Engineer: The target is an EthD domain-containing protein from Comamonadaceae: MLHSHLPTDVLLLRMRVAPDALNSLRKCLEGLPDLRDLGASPGRCAWLKETGTAYVYLDLPERIALPVLAPESVAGLSAMGVGVELSRLALMQTLDGASHGQHPAVHYAVEMTPQAGWEAELQHWYAREHLPGLAGVPGCVRAQRFLNYDTGPSSLACYDLVDAQAMGSPPWLAVRNTAWSSRVRPRFTATVRTMFSLVD

The starting binder is a nanobody, numbered sequentially along its chain: QVQLQESGGGLVQAGGSLRLSCKASGILSRFSIVTWYRQAPGKERELVALIASGGIAETVDSVKGRFTISRDNVQNTVYLEMNNLKPEDTAVYYCNALGLNSPEEYWGQGTQVTVSS

A model of the two together, with the target as the first chain:
């Protein structure tokens, strides 16, 4: 894989943010000249109260090839939070969920790197069975999967949910418990599962 | 409607090479994943290789080092380059594409690869 310029749909901003900074975060990011020059605008903002962790998805107007972007090279970005990381994401799949049109309150993210030799099976399983299956669960508003080129696990699957009860519901578990899922999920490494609140 | 057309199959002696093509009638970037499967007589269809949105290309262990998958977004074609072919590679090879933004799925009609001893 070439590291110089890679096809990018989203820049994922990961950092810790205090509660009192959340209300102004979107406006502050919109004011950064380097992000504005890229056409990068804050879309989803997800926040975990227990740790202060924020994921901000900076949407690009179209897929473009980008070099590695260190947070320090984007003027003003390091001041937005603590431990600021910026990652290039390629959109692998996006599906409207069974509850499309409803207001999501929760962003559930599953990040992982497949065990060596399981990369093809992981991509195949997510695309053909798992993401569509979870999108079809009542309470799921949207399901997306990204490839992460930079810091952190290489796969990010995420689900915008009406509320947290969709995760772990009987239909959700039925999707997780298929024979194919039972073969693939043990091959997850570096797994991080986070249930965020979505921030307006 | 997208159509997938495979080509490049044929008869080859063991140790030989073939390049399969999967030409899409639409833009490849609309797909999450394009996959080569194969099916030998009396066997279940099995995964061989895939190329995903973002350029990730993967092959299964049994063909790793011998087969390479690639794509040409200008020609809307996905290739499977098969080197050092063995009789056990004999099968009908199928191209499959799954949608990026919807659960649409397309199959080609298949191309025969026959590897003789």
């Amino acid at each position: 894989m070439l590291h110089s310029h890679l096809p990018t749909d989203v820049l994922l901003l990961r950092m810790r943010v205090a509660p009192d900074a959340l209300n102004s975060l979107r406006k502050c990011l919109e004011g950064l000249p380097d992000l504005r020059d890229l056409g990068a605008s804050p879309g989803r903002c997800a926040w975990l109260k227990e740790t202060g962790t924020a994921y901000v998805y900076l949407d690009l107007p179209e897929r473009i090839a980008l070099p590695v972007l260190a947070p320090e090279s984007v003027a003003g970005l390091s001041a937005m939070g603590v431990g600021v990381e910026l990652s290039r994401l390629a959109l692998m799949q996006t599906l409207d969920g069974a509850s499309h049109g409803q207001h999501p309150a929760v962003h559930y993210a599953v990040e992982m790197t497949p065990q060596a030799g399981w990369e093809a099976e992981l991509q195949h399983w997510y695309a053909r069975e798992h993401l569509p299956g979870l999108a079809g669960v009542p309470g799921c508003v949207r399901a997306q999967r990204f490839l992460n080129y930079d810091t952190g696990p290489s796969s990010l699957a995420c689900y915008d949910l009406v509320d947290a009860q969709a995760m772990g519901s009987p239909p959700w578990l039925a999707v997780r418990n298929t024979a194919w899922s039972s073969r693939v999920r043990p091959r997850f490494t570096a797994t991080v599962r986070t249930m965020f609140s979505l921030v307006d | 409607q997208v159509q997938l057309q495979e080509s490049g199959g044929g008869l080859v002696q063991a140790g030989g090479s073939l390049r399969l093509s999967c030409k899409a009638s639409g833009i490849l970037s609309r797909f999450s994943i394009v996959t080569w499967y194969r099916q030998a007589p009396g066997k279940e269809r099995e995964l061989v290789a895939l190329i995903a949105s973002g350029g990730i290309a993967e092959t299964v262990d049994s063909v790793k080092g011998r087969f390479t998958i690639s794509r040409d977004n200008v020609q809307n074609t996905v290739y499977l380059e098969m080197n050092n072919l063995k009789p056990e590679d004999t099968a009908v090879y199928y191209c499959n594409a799954l949608g990026l933004n919807s659960p649409e799925e397309y199959w080609g009609q298949g191309t025969q690869v026959t590897v003789s001893s």

Analyst: Every structure and outcome discussed here comes from computational prediction rather than measurement.

Engineer: What does S32->V/G54->D, in the binder's CDR1 and CDR2 loops, do?

Analyst: It underperforms the starting design in silico. CDR1 loses a hydroxyl and CDR2 gains a negative charge, but neither design has a reliable pose on the target, so contacts cannot explain the result.

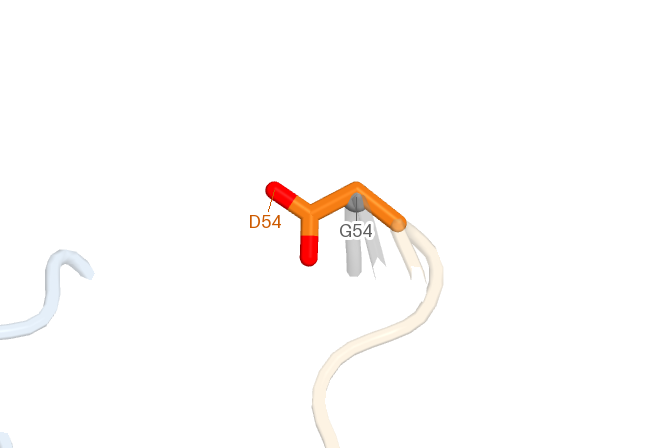
G54->D, with the old binder overlaid on the new pose, old side chain gray and new orange; target residues, blue in other close-ups, are too distant to be drawn. The close-ups each come from a single predicted structure, whose polar contacts are dashed; a bond that most other predictions lack is treated as absent in the text.

Engineer: How about T35->P/L98->W, in CDR1 and CDR3?

Analyst: This also underperforms, and its placement remains uncertain. Proline restricts the backbone and tryptophan adds bulk, though neither can be identified as the cause.

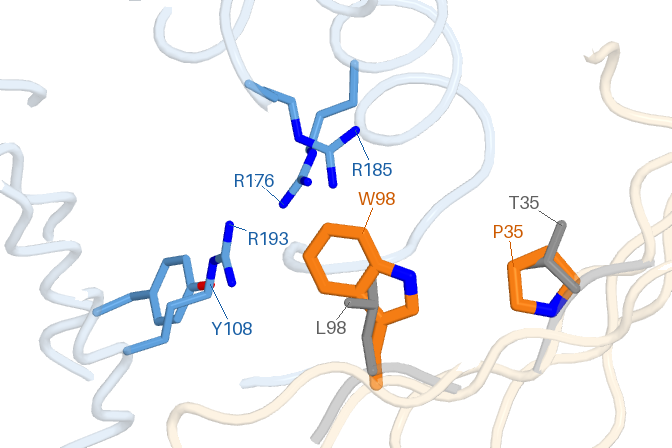
T35->P/L98->W with target Y108, R176, R185 and R193, the old binder overlaid on the new pose.

Engineer: And S53->L/I56->A, both in CDR2?

Analyst: The variant underperforms, so the starting sequence remains the working design. One side chain becomes larger and nonpolar while the other shrinks, with no dependable pose to interpret.

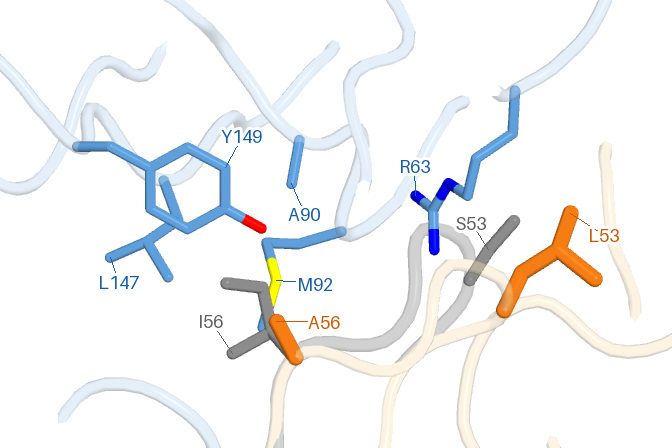
S53->L/I56->A with target R63, A90, M92, L147 and Y149, the old binder overlaid on the new pose.

Engineer: What happens with I33->L/G99->M, in CDR1 and CDR3?

Analyst: It outperforms the start by a wide margin in silico and becomes the working design. A well-defined pose appears, with binder L33 resting against the target's helical residues H124 and A127. Binder M99 makes no consistent contact. Leucine's different branching may suit that helix, or losing glycine may steady CDR3, but the credit belongs to the pair.

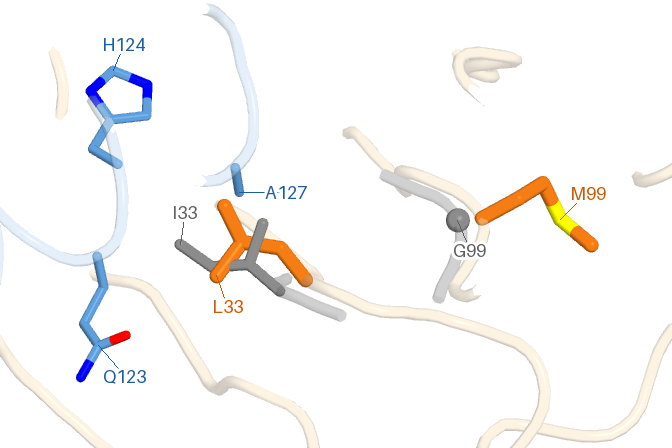
I33->L/G99->M with target Q123, H124 and A127.

Engineer: From there, what does S102->E/P103->I do in CDR3?

Analyst: It underperforms the working design heavily. Binder position 102 only grazes target T94 and L95, as serine or glutamate. Binder P103 brushes target L95, whereas I103 packs against both L95 and P132. That added contact does not explain the drop; the new charge or the loss of proline's rigidity might.

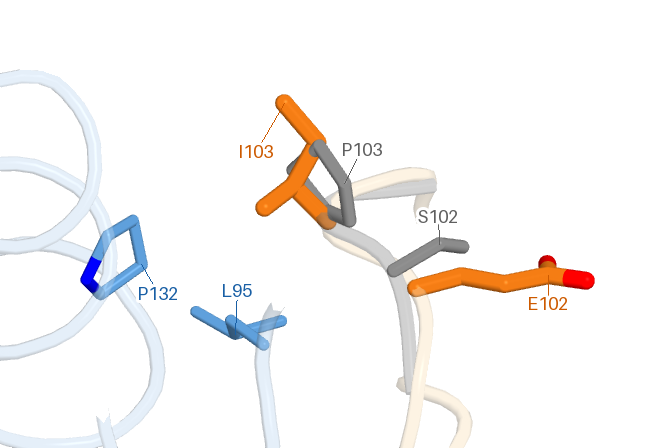
S102->E/P103->I with target L95 and P132.

Engineer: How does S32->V/S53->L fare?

Analyst: It underperforms by a wide margin, and the pose becomes uncertain. In the working design, binder S32 hydrogen-bonds to the backbone of target M92 and lies against Q93. Binder S53 hydrogen-bonds to target R63 and the L91 backbone, while touching M92. Valine and leucine side chains cannot make these bonds, which probably help anchor the binder on the target's strand.

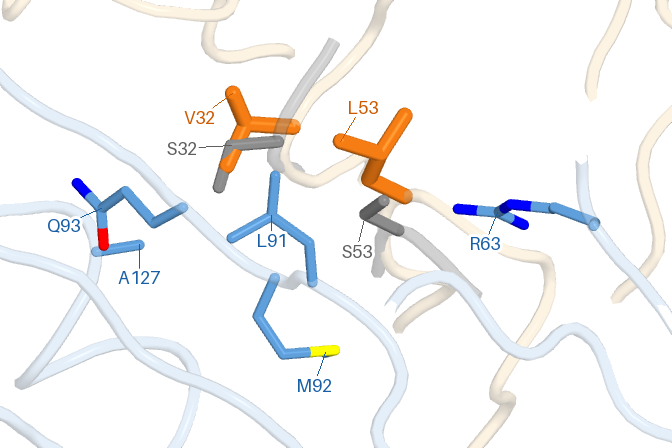
S32->V/S53->L with target R63, L91, M92, Q93 and A127.

Engineer: What about L33->K/G54->S?

Analyst: This variant strongly underperforms and has no reliable placement. Lysine puts a charge where binder L33 meets target H124 and A127, plausibly a poor match for that packing site. Serine adds a polar side chain where binder G54 skims target P7, R63 and Y149. Either could contribute.

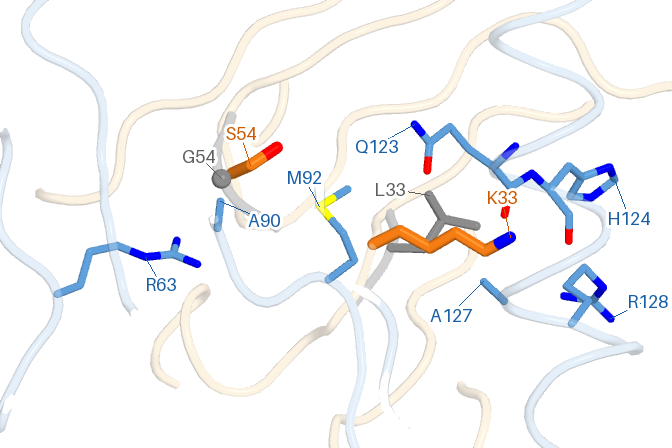
L33->K/G54->S overlaid on the earlier pose, with target residues including R63, M92, H124 and A127.

Engineer: And S32->H/A52->L, in CDR1 and CDR2?

Analyst: In silico it underperforms badly, again without a trustworthy pose. Histidine replaces the small hydroxyl that bonds to the target's M92 backbone, and leucine enlarges binder A52, which lightly touches M92. Crowding beside the strand is a reasonable inference.

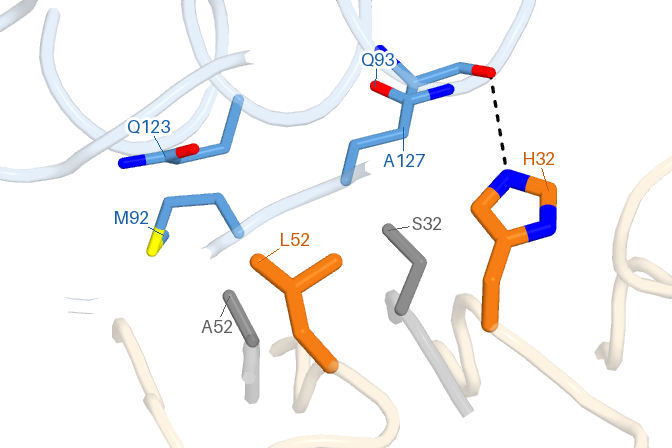
S32->H/A52->L with target M92, Q93, Q123 and A127.

Engineer: What comes of S32->Q/L100->F, in CDR1 and CDR3?

Analyst: The pair greatly underperforms, leaving the pose unresolved. Binder L100 sits against target L91 and shares a backbone-to-backbone hydrogen bond with T94. Phenylalanine could make that bond too, but its ring may displace the loop. Glutamine is polar, yet may be too long to stand in for serine.

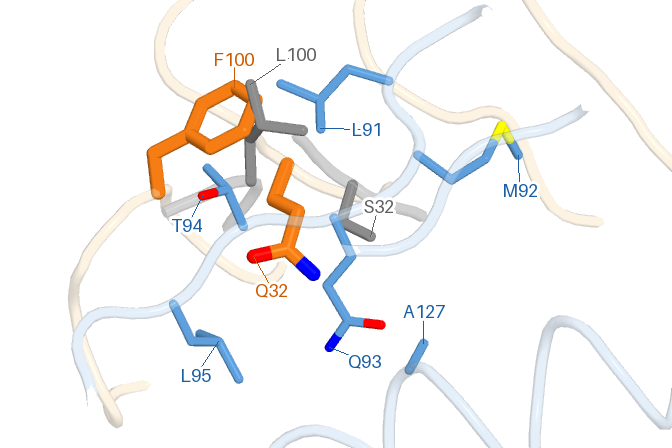
S32->Q/L100->F with target residues including L91, M92, Q93 and T94.

Engineer: How does S32->N/S53->G compare?

Analyst: It underperforms the working design, though it retains a pose. Binder N32 has no steady contact. Binder G53 bonds to target R63 through its backbone, but loses serine's contacts with L91 and M92.

Elsewhere, binder R30 gains a salt bridge to target D9, and binder F31 settles against target L91 and T94. Binder R71 no longer sits near the like-charged target R63, while binder Y37 and N96 lose hydrogen bonds to target R128. The interface seems to shift without making up its losses.

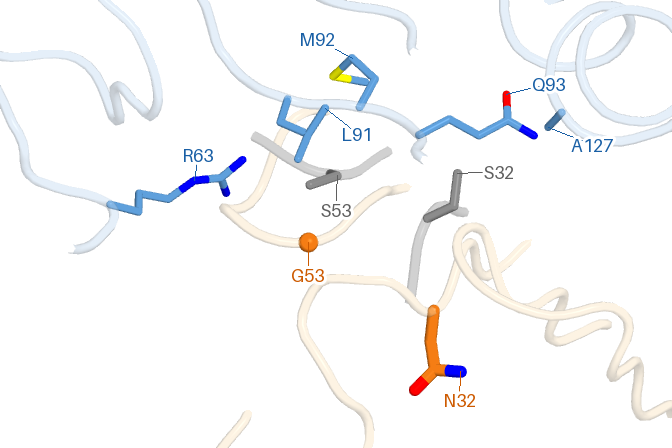
S32->N/S53->G with target R63, L91, M92, Q93 and A127.

Engineer: What about L50->I/G54->L, within CDR2?

Analyst: It underperforms severely and cannot be placed with confidence. Binder L50 nestles against A120, Q123 and H124 on the target helix, a fit that isoleucine's branch near the backbone may disturb. Leucine at binder position 54 may also be too large for the space by target P7, R63 and Y149.

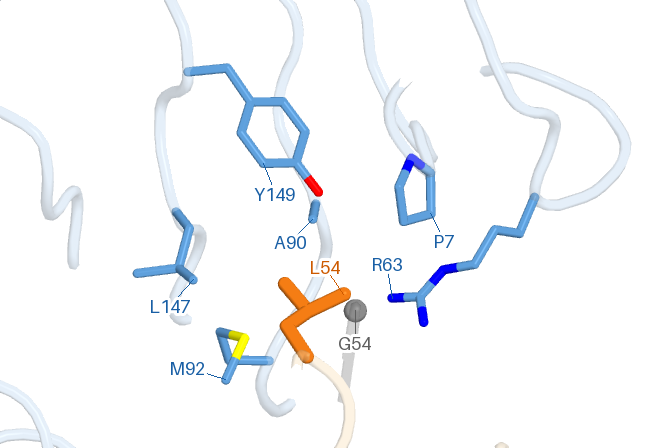
G54->L with target P7, R63, A90, M92, L147 and Y149.

Engineer: And E58->L/L98->I, in CDR2 and CDR3?

Analyst: This outperforms the working design in silico, and both replacements carry forward. Binder E58 lies against target E119 and A120, bringing two negative charges together. Leucine keeps the packing without the repulsion, a likely benefit, although no variant isolates it. Binder I98 contacts target A127 and R128 just as leucine does. The gain comes despite binder N96 losing its hydrogen bond to target R128.

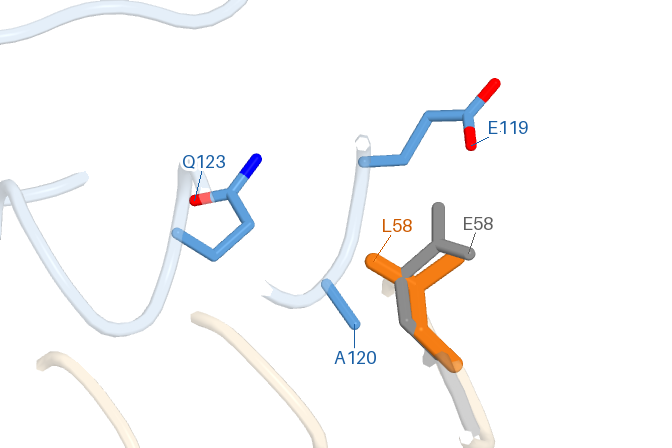
E58->L with target E119, A120 and Q123.

Engineer: What does G54->A/N101->R do in those same loops?

Analyst: It outperforms the working design and takes its place. Binder A54 packs against target P7, where glycine makes only glancing contact. Binder R101 lies against target T94, where asparagine merely brushes T94 and L95. Each may fill a little spare room, one with a methyl group and the other with a long, flexible side chain, but their shares cannot be separated.

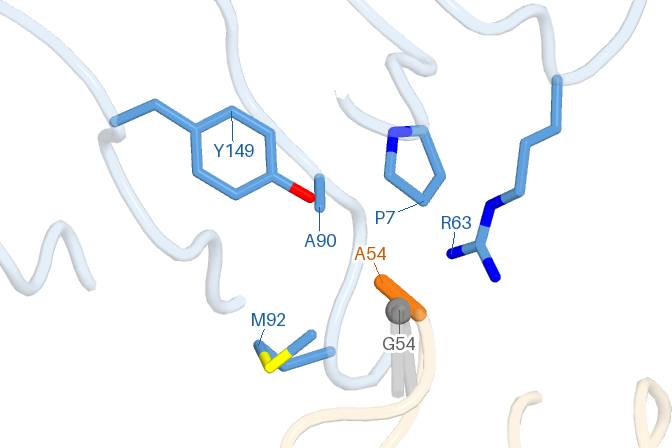
G54->A with target P7, R63, A90, M92 and Y149.

Engineer: How about L100->W/E105->W, in CDR3?

Analyst: The variant underperforms by a large margin, with no dependable pose. In the working design, binder L100 fits against target L91 and M92 and bonds to the T94 backbone, while binder E105 forms a salt bridge with target R128. Tryptophan may crowd the first site and cannot supply the charge at the second.

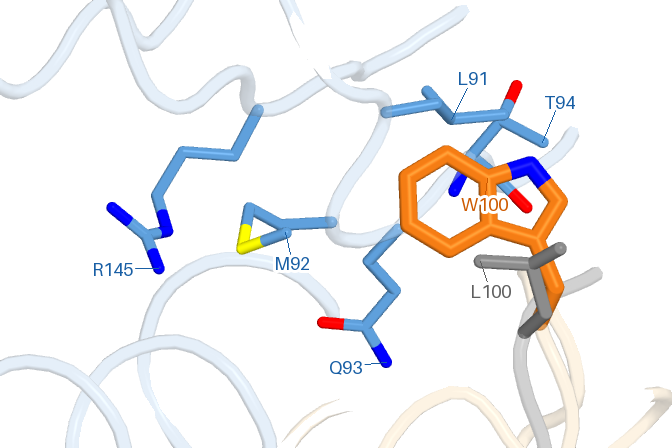
L100->W overlaid on the earlier pose, with target L91, M92, Q93, T94 and R145.

Engineer: What happens with I56->E/P103->A, in CDR2 and CDR3?

Analyst: It performs about level with the working design in silico and is not carried forward. Binder position 56 trades packing against target L147 for a hydrogen bond to Q123, and binder A103 meets target P132 in place of proline's light touch on L95. Binder L33 shifts its packing from target H124 to Q123, and the backbones of binder S53 and M99 gain hydrogen bonds to target R63 and Q93, respectively. These exchanges appear to balance.

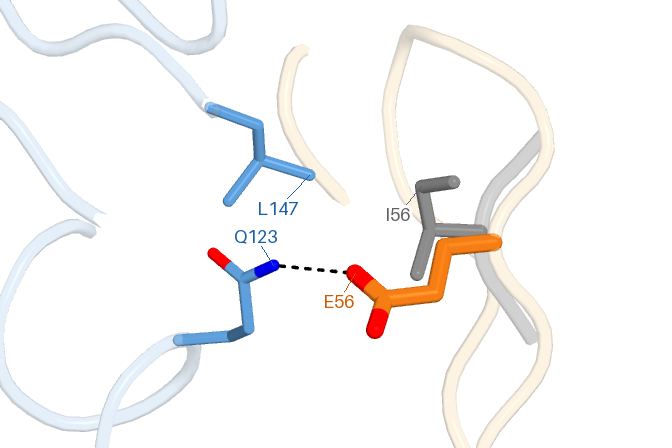
I56->E with target Q123 and L147.

Engineer: Which design is best overall?

Analyst: The one carrying I33->L/G54->A/E58->L/L98->I/G99->M/N101->R, which far outperforms the start in silico and has a confidently predicted interface: QVQLQESGGGLVQAGGSLRLSCKASGILSRFSLVTWYRQAPGKERELVALIASAGIALTVDSVKGRFTISRDNVQNTVYLEMNNLKPEDTAVYYCNAIMLRSPEEYWGQGTQVTVSS

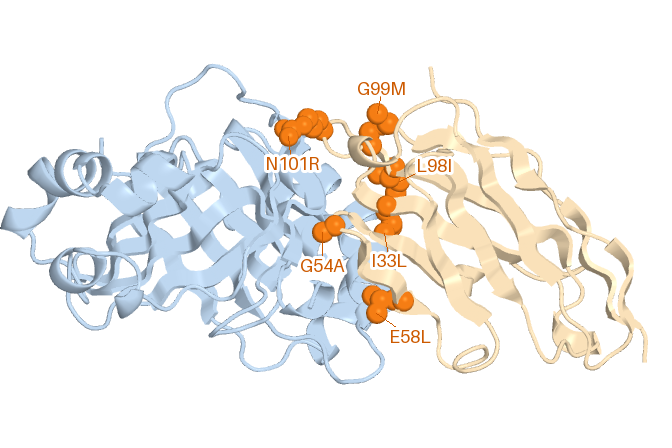
The whole final complex, with the target pale blue, the binder pale orange and side chains that differ from the start as orange spheres.

Engineer: What does this target want from a binder?

Analyst: Along the target strand from L91 to T94, the predictions favor hydrogen bonds to the backbone with close packing around them. That means small hydroxyl side chains at binder S32 and S53, the latter also reaching target R63, and leucine at binder position 100. Binder A54 and R101 add packing against target P7 and T94.

On the target helix from E119 to R128, they favor aliphatic side chains at binder L33, L50, L58 and I98. The binder's framework residues Y37 and L47 meet target H124, with the tyrosine adding a hydrogen bond, and the acidic binder E105 pairs with target R128. Binder position 56 appears more permissive, accepting glutamate when paired with A103.

The predictions argue against a negative charge beside target E119, a positive one at binder position 33, losing the serine hydroxyls or the salt bridge, and adding much bulk at binder positions 32, 52, 54 or 100. Because the replacements all come in pairs, each single-position preference remains an inference.